Binder variants against an oxidoreductase molybdopterin binding domain-containing protein

The target is an oxidoreductase molybdopterin binding domain-containing protein from Pseudonocardiaceae.

Target sequence: MSSFAGIPTQRTPLSEDQVLVTGDINHEWVFRTSHLDAHARDPVNVQYRTTRVREVHQVQGVPLHDVLGRVGLRTSEGSKMDELSFVVVASSTDGYRVLLSWAEVDPEFGACSALLATRYNGRLLTRPTLVTPRDGRASRYVRDVARLEITRFGVGRS

Starting binder sequence: HVISPRDVFQSKSRRERYRMFLKFARGAAHGAGRSLASLSRAELRRLWRRFRAFFQDPDFEVRQ

A model of the two together, with the target as the first chain:
């Protein structure tokens, strides 16, 4: 079993159903999809346009802001509102990646309603799918999420 | 020696844990199209139990 392609891991490889939460945070976290599913909210419908049709699907999962609510950001002392410089990158096992701002996800700010879906049309997924219910297109949906990376962006490192 | 999710949760002050809960509850209310202020005492108690169950779940591993 090879490690997650495109993102080298310096530690124990992830199982096929595990997700890593890493980055500029106080602790790294690992969870399995089934463990996340145990906390899933009631199903919601999502709707988006494809090139051919409008699709409607039923998804269940845990709000991204709840999953990320466990992390403590490694912010700079003395920087006003330093968390606004942080981003969340959701990466699929196939290398597809989507970026969200921390503010977009944090319920103190944008509360974008992004969901880590564990069930799609009733079927339990091997890995979660990032779902963005307020989007009119599914381009920010990320299947088979293996990694959530939270990092400070755009400021010179010291 | 392994740090557990319960240890991480309990390392925070009571004030910090309550602030984390308020974020959790605000998110739940927003998902239902409601404000945090509209939640009843019973609803807040239910959310507190869910919050603790989720944030202390030993199946979410902390890596060193």
């Amino acid at each position: 079993m090879s490690s997650f392609a495109g993102i080298p891991t310096q530690r124990t490889p992830l199982s096929e159903d595990q997700v890593l939460v890493t980055g500029d945070i106080n602790h790294e976290w690992v969870f399995r999809t089934s463990h996340l599913d145990a906390h899933a909210r009631d199903p919601v419908n999502v709707q988006y346009r494809t090139t051919r049709v409008r699709e409607v699907h039923q998804v269940q999962g845990v709000p991204l802001h709840d999953v990320l609510g466990r992390v403590g950001l490694r912010t700079s002392e003395g920087s006003k509102m330093d968390e606004l410089s942080f981003v969340v990158v959701a990466s699929s096992t196939d290398g597809y990646r989507v970026l969200l701002s921390w503010a977009e996800v944090d319920p103190e700010f944008g509360a974008c309603s992004a969901l880590l879906a564990t069930r799609y049309n009733g079927r339990l997924l091997t890995r979660p799918t990032l779902v963005t219910p307020r989007d009119g297109r599914a381009s920010r949906y990320v299947r088979d999420v293996a990694r959530l990376e939270i990092t400070r962006f755009g400021v010179g490192r010291s | 020696h392994v740090i557990s999710p319960r240890d991480v949760f309990q390392s925070k002050s009571r004030r910090e844990r309550y602030r984390m809960f308020l974020k959790f509850a605000r998110g739940a209310a927003h998902g239902a199209g409601r404000s945090l202020a509209s939640l009843s005492r019973a609803e807040l108690r239910r959310l507190w139990r869910r919050f603790r169950a989720f944030f202390q779940d030993p199946d979410f591993e902390v890596r060193q």

All structures and binding outcomes here are computed, and none is measured.

Step 1. With the starting binder as the reference, what do p.Phe60Asn and p.Glu61Phe do?

Prediction: Together they are expected to reduce affinity sharply. In the binder's tail, Phe60 rests against target Phe31, His35, Leu36 and Arg70, while Glu61 makes a backbone hydrogen bond with target Val30. The variant cannot be placed reliably, perhaps because polar asparagine cannot replace the ring, though neither mutation is isolated.

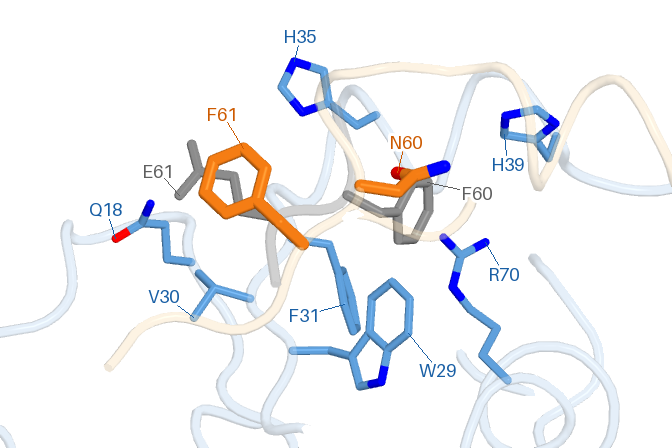
Mutations p.Phe60Asn and p.Glu61Phe on the reference pose, with old side chains gray, new ones orange and target residues, including Val30 and Phe31, blue. Here and below, any dashes link polar atoms that lie close in one sampled model; some don't hold up in repeat predictions, and the text doesn't count them.

Step 2. What about p.Gly27Leu with p.Asp59Glu?

Prediction: The pair is computed to be very unfavorable. Binder Gly27, in helix 2, grazes target His65 and Pro107, and Asp59 in the tail meets target His35. Both replacements add bulk, but without a dependable complex, crowding is only a guess.

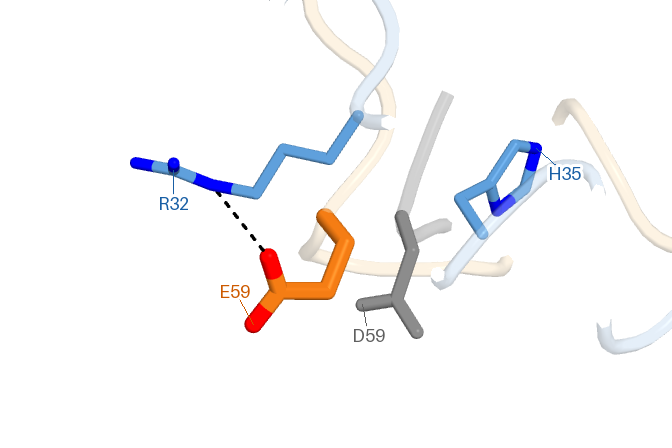
Mutation p.Asp59Glu beside target Arg32 and His35.

Step 3. How does p.Pro5Ala fare?

Prediction: It outperforms the start in silico and becomes the reference. Proline and alanine both touch target Trp29, so that contact does not explain the gain. Alanine may simply suit the binder's helix 1 better.

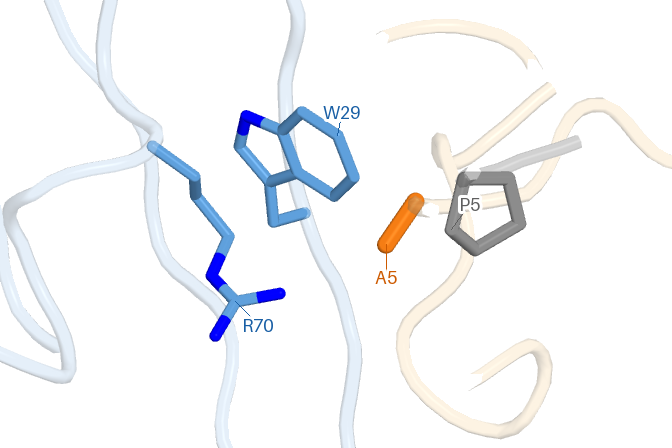
Mutation p.Pro5Ala near target Trp29 and Arg70.

Step 4. What follows from p.Ala5Val and p.Ala53His?

Prediction: They are predicted to impair binding severely. Binder Ala5 lies against target Trp29, and Ala53 in helix 3 just reaches target His39. No trustworthy arrangement emerges; either site may lack room for a larger residue.

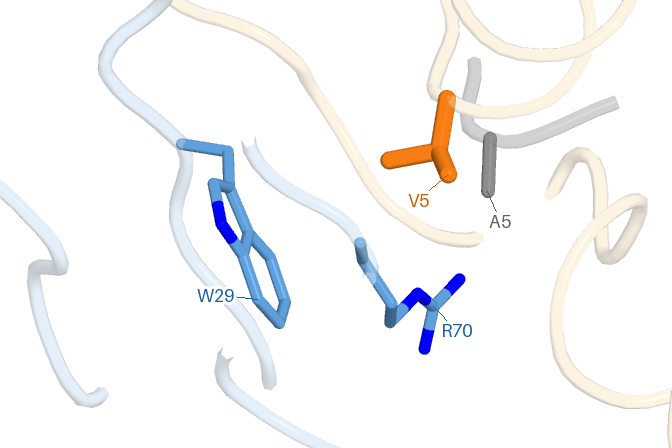
Mutation p.Ala5Val near target Trp29 and Arg70.

Step 5. What does p.Phe54Met do?

Prediction: A large drop in affinity is expected. From helix 3, binder Phe54 nestles among target Leu36, His39, Val62, Asp66, Val67 and Arg70. Methionine is hydrophobic too, yet gives no reliable complex, suggesting that the flat ring matters.

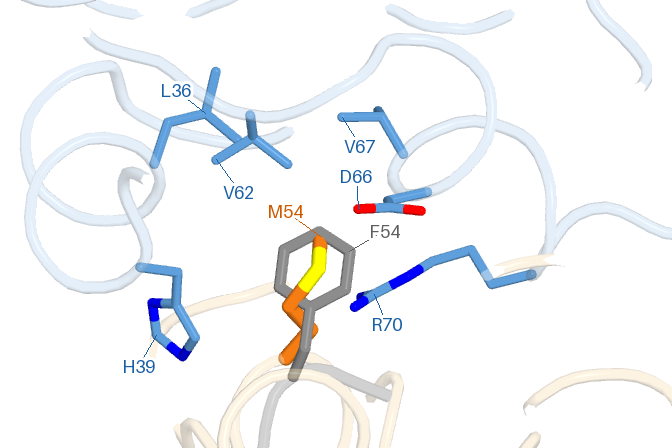
Mutation p.Phe54Met among target Leu36, His39 and Val67.

Step 6. How do p.Phe24His and p.Phe60Asp compare with the reference?

Prediction: They underperform badly in silico. Binder Phe24, in helix 2, leans on target Asp66, and Phe60 on target Phe31, Leu36 and Arg70. The variant's placement is uncertain. A charge beside hydrophobic residues could be costly, but either mutation may contribute.

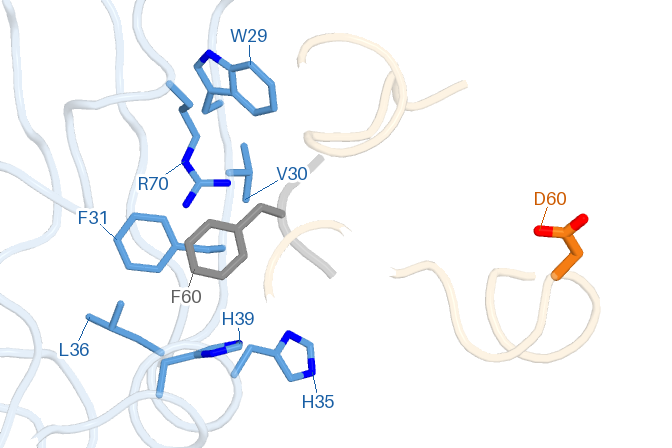
Mutation p.Phe60Asp on the reference pose, near target Phe31, Leu36 and Arg70.

Step 7. What happens with p.His30Arg and p.Phe55Tyr?

Prediction: This combination is computed to be strongly unfavorable. Binder His30, in helix 2, hydrogen-bonds to the backbone of target Ala111, while Phe55 in helix 3 covers target Gly69 and Arg70. With no credible complex, the effects of the added charge and hydroxyl remain unexplained.

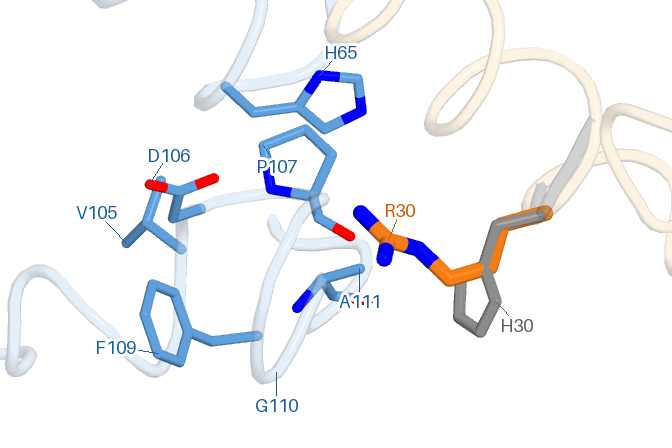
Mutation p.His30Arg on the reference pose, near target Pro107, Gly110 and Ala111.

Step 8. And p.Phe24Ile with p.Phe60Ile?

Prediction: They are expected to reduce affinity greatly. The binder gives up the rings that met target Asp66 and the Phe31, Leu36 and Arg70 patch, and it finds no convincing position. Hydrophobicity alone seems insufficient at one or both sites.

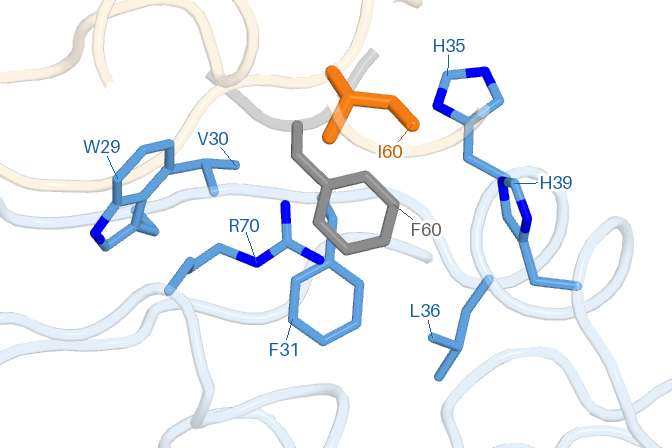
Mutation p.Phe60Ile on the reference pose, near target Phe31, Leu36 and Arg70.

Step 9. What is the effect of p.Lys23Arg?

Prediction: It is predicted to impair binding markedly. At this helix 2 position, both residues form a salt bridge with target Asp106, but packing shifts from target Glu108 to Pro107. So small a shift does not readily explain the loss.

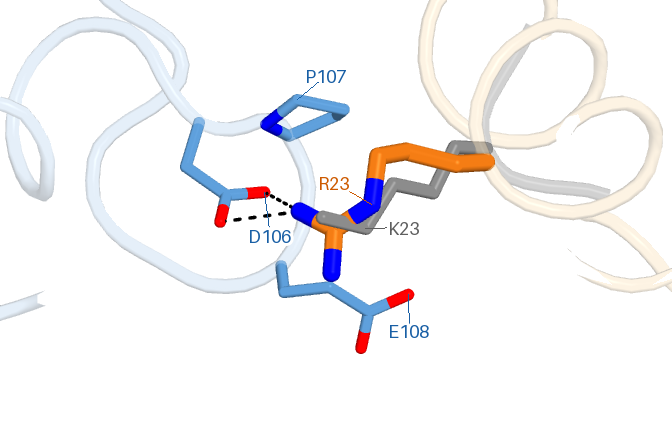
Mutation p.Lys23Arg beside target Asp106, Pro107 and Glu108.

Step 10. What about p.Ser4Thr with p.Phe55Ala?

Prediction: The pair is predicted to improve binding, and both mutations enter the reference. Binder residue 4, just before helix 1, skims target Trp29 either way. Ala55 gives up the ring's packing against target Gly69 and Arg70, only brushing the latter. These contacts do not account for the gain, and neither mutation can be credited alone.

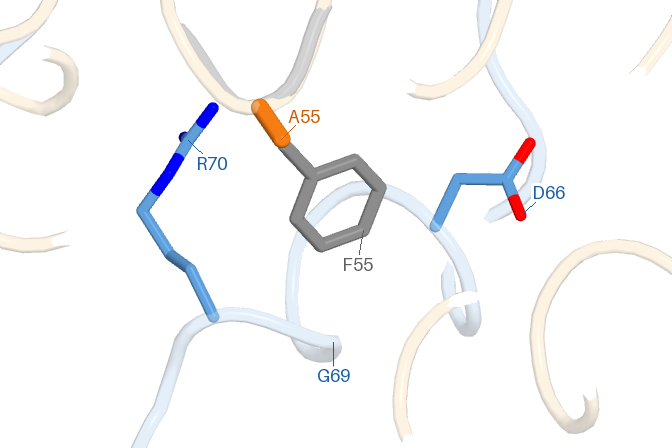
Mutation p.Phe55Ala near target Asp66, Gly69 and Arg70.

Step 11. How do p.His30Arg and p.Phe54Leu fare?

Prediction: In silico, they underperform by a wide margin. In the reference, His30 bonds to target Ala111, and Phe54 sits among target Leu36, His39, Asp66, Val67 and Arg70. The variant has no dependable placement, and this step cannot separate the two mutations.

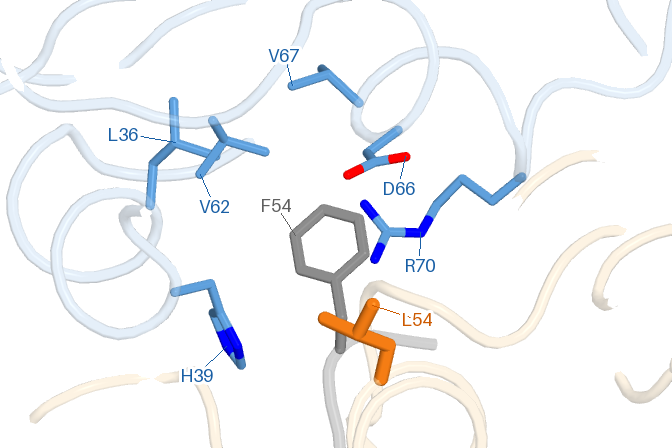
Mutation p.Phe54Leu on the reference pose, among target Leu36, His39 and Val67.

Step 12. What does p.Phe54Leu do alone?

Prediction: It is computed to be highly unfavorable. Again no reliable complex forms, so this mutation could suffice to explain the previous step. Branched leucine probably cannot reproduce the ring's fit against target Leu36, His39 and Val67.

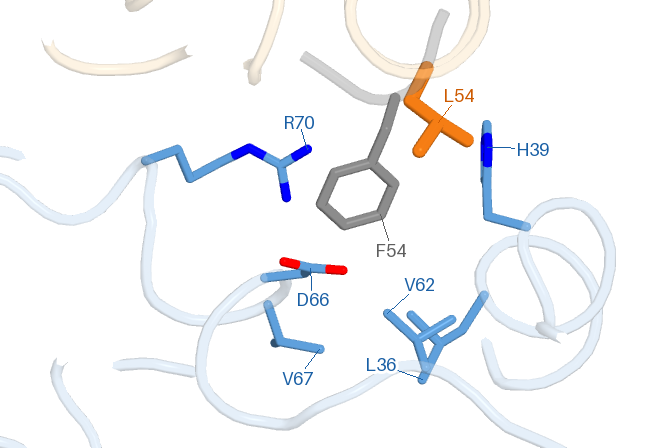
Mutation p.Phe54Leu on the reference pose, with target Leu36, Val67 and Arg70.

Step 13. What follows from p.Ala5Trp and p.Met20Thr?

Prediction: Affinity is expected to fall steeply. Binder Ala5 contacts target Trp29, while Met20 in helix 2 hardly reaches target Gly69 and Arg70. The new arrangement is uncertain. Tryptophan may be too large, as valine may have been, but neither is tested alone.

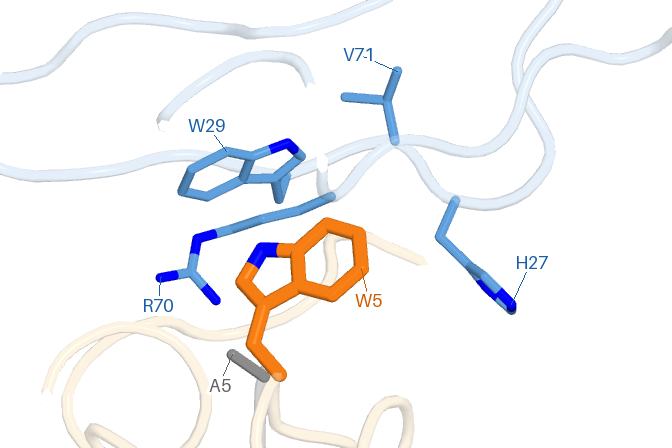
Mutation p.Ala5Trp near target His27, Trp29 and Arg70.

Step 14. What happens with p.Phe24Val and p.Arg26Trp?

Prediction: They underperform the reference in silico. In helix 2, Val24 still touches target Asp66. Arg26 lay against target Pro107 and Glu108; Trp26 keeps Pro107 and hydrogen-bonds to its backbone, but leaves Glu108. Elsewhere, binder His30 loses its bond to target Ala111, and Phe60 loses target His35 and His39, which may outweigh the new bond.

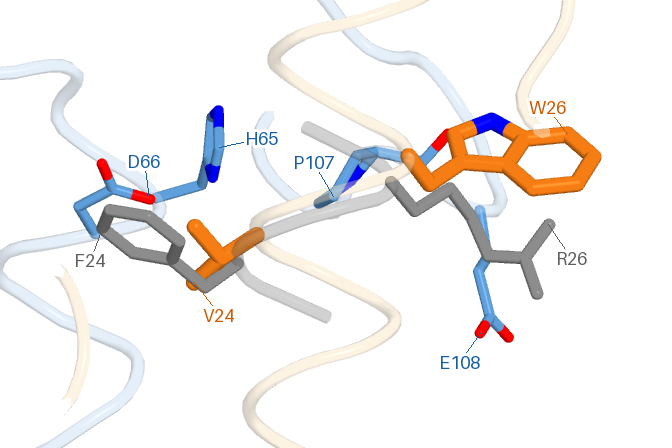
Mutations p.Arg26Trp and p.Phe24Val near target Asp66, Pro107 and Glu108.

Step 15. How does p.Val62Ile compare?

Prediction: It is predicted to impair binding substantially. This binder tail position meets target His27 and Trp29 before and after, but binder Phe60 loses contact with target His39. The extra carbon may nudge the tail out of position.

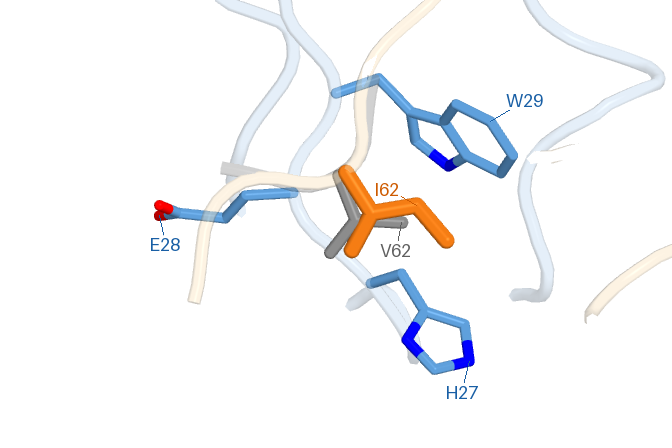
Mutation p.Val62Ile beside target His27, Glu28 and Trp29.

Step 16. What is the effect of p.Arg63Tyr?

Prediction: The computed effect is very unfavorable. Tyrosine preserves the tail's backbone pairing with target Glu28 and its packing against Glu28 and Val30. It loses arginine's contact with target Arg11 and hydrogen bond to the target Thr12 backbone. Binder Phe60 gains target Trp29, but Val8 loses it, and His30 loses its bond to target Ala111. Arginine's long polar reach may help anchor the tail.

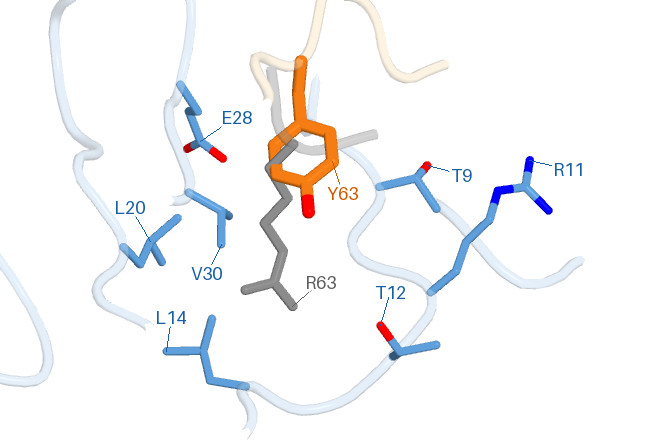
Mutation p.Arg63Tyr near target Arg11, Thr12, Glu28 and Val30.

Step 17. What does p.Phe60Tyr do?

Prediction: It is expected to reduce affinity drastically. Binder Phe60 is surrounded by target Phe31, His35, Leu36, His39 and Arg70. Adding a hydroxyl leaves no convincing complex, suggesting that the site offers it no room or no bonding partner.

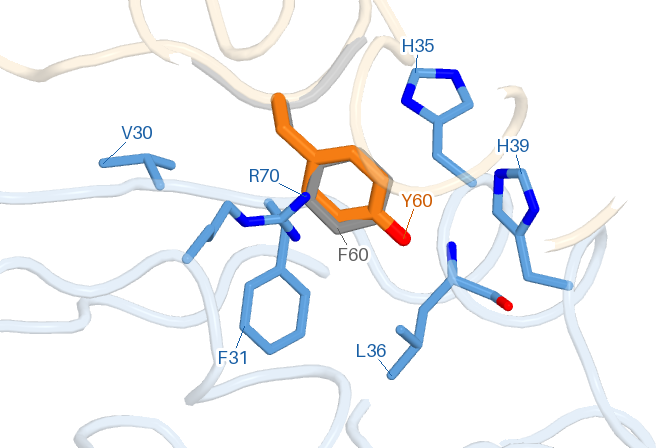
Mutation p.Phe60Tyr among target Phe31, His35 and Leu36.

Step 18. And p.His30Tyr with p.Asp59Ser?

Prediction: The pair is computed to be favorable and becomes the reference. Binder Tyr30 still rests on target Ala111, without histidine's hydrogen bond, and Ser59 retains contact with target His35. A larger ring or the removed charge might help, but the contacts do not settle this.

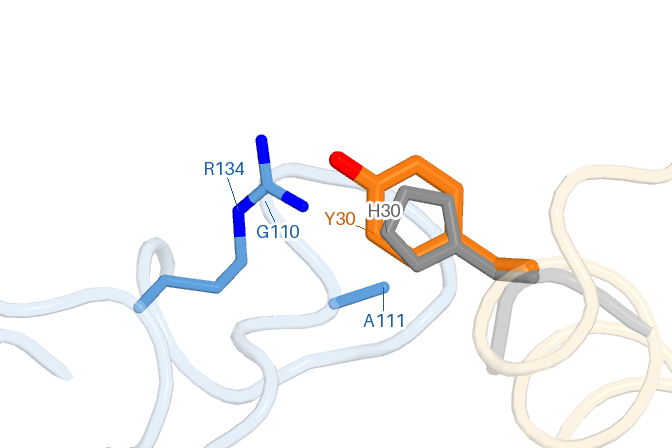
Mutation p.His30Tyr near target Gly110, Ala111 and Arg134.

Step 19. How does p.Phe54Ile fare?

Prediction: It underperforms heavily in silico. Binder Phe54 fits against target Leu36, His39, Asp66, Val67 and Arg70, its backbone hydrogen-bonding to Arg70. Like methionine and leucine, isoleucine yields no reliable placement, again suggesting a need for the ring.

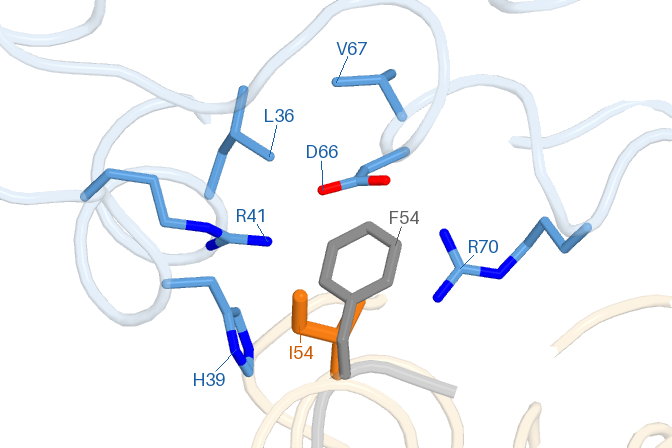
Mutation p.Phe54Ile on the reference pose, among target Leu36, His39 and Val67.

The best design overall carries p.Ser4Thr, p.Pro5Ala, p.His30Tyr, p.Phe55Ala and p.Asp59Ser. It far outperforms the start in silico, and its interface is predicted with confidence.

Final binder sequence: HVITARDVFQSKSRRERYRMFLKFARGAAYGAGRSLASLSRAELRRLWRRFRAFAQDPSFEVRQ

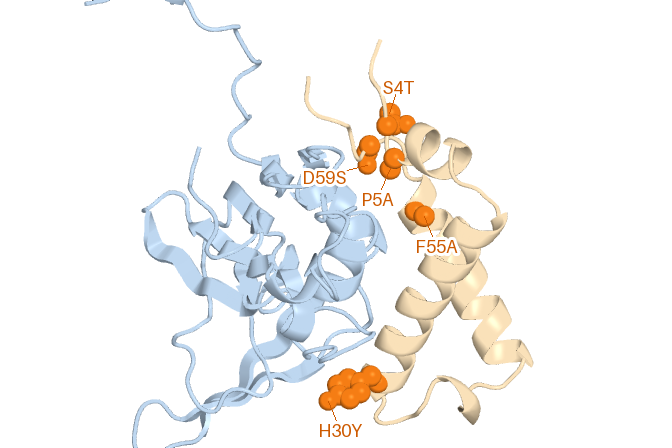
The whole final complex, with the target pale blue, the binder pale orange and side chains that differ from the start as orange spheres.

Against this target, the predictions favor phenylalanine at binder positions 54 and 60, sharing the surface around target Leu36, His39 and Arg70. They favor a tail that pairs its backbone with target Glu28 and Val30, with binder Val62 against target His27 and Trp29, and binder Arg63 reaching the target Thr12 backbone. Alanine is preferred at binder position 5, beside target Trp29. In helix 2, the best design keeps Lys23 for the salt bridge with target Asp106, along with Phe24 and Arg26 against target Asp66 and Pro107. Binder Thr4 with Ala55, and Tyr30 with Ser59, are supported only as pairs.

The predictions argue against aliphatic residues at binder position 54, tyrosine at 60 or 63 and, less certainly, bulk at 5. Similar chemistry is no safeguard: even arginine at 23 and isoleucine at 62 are expected to reduce affinity greatly.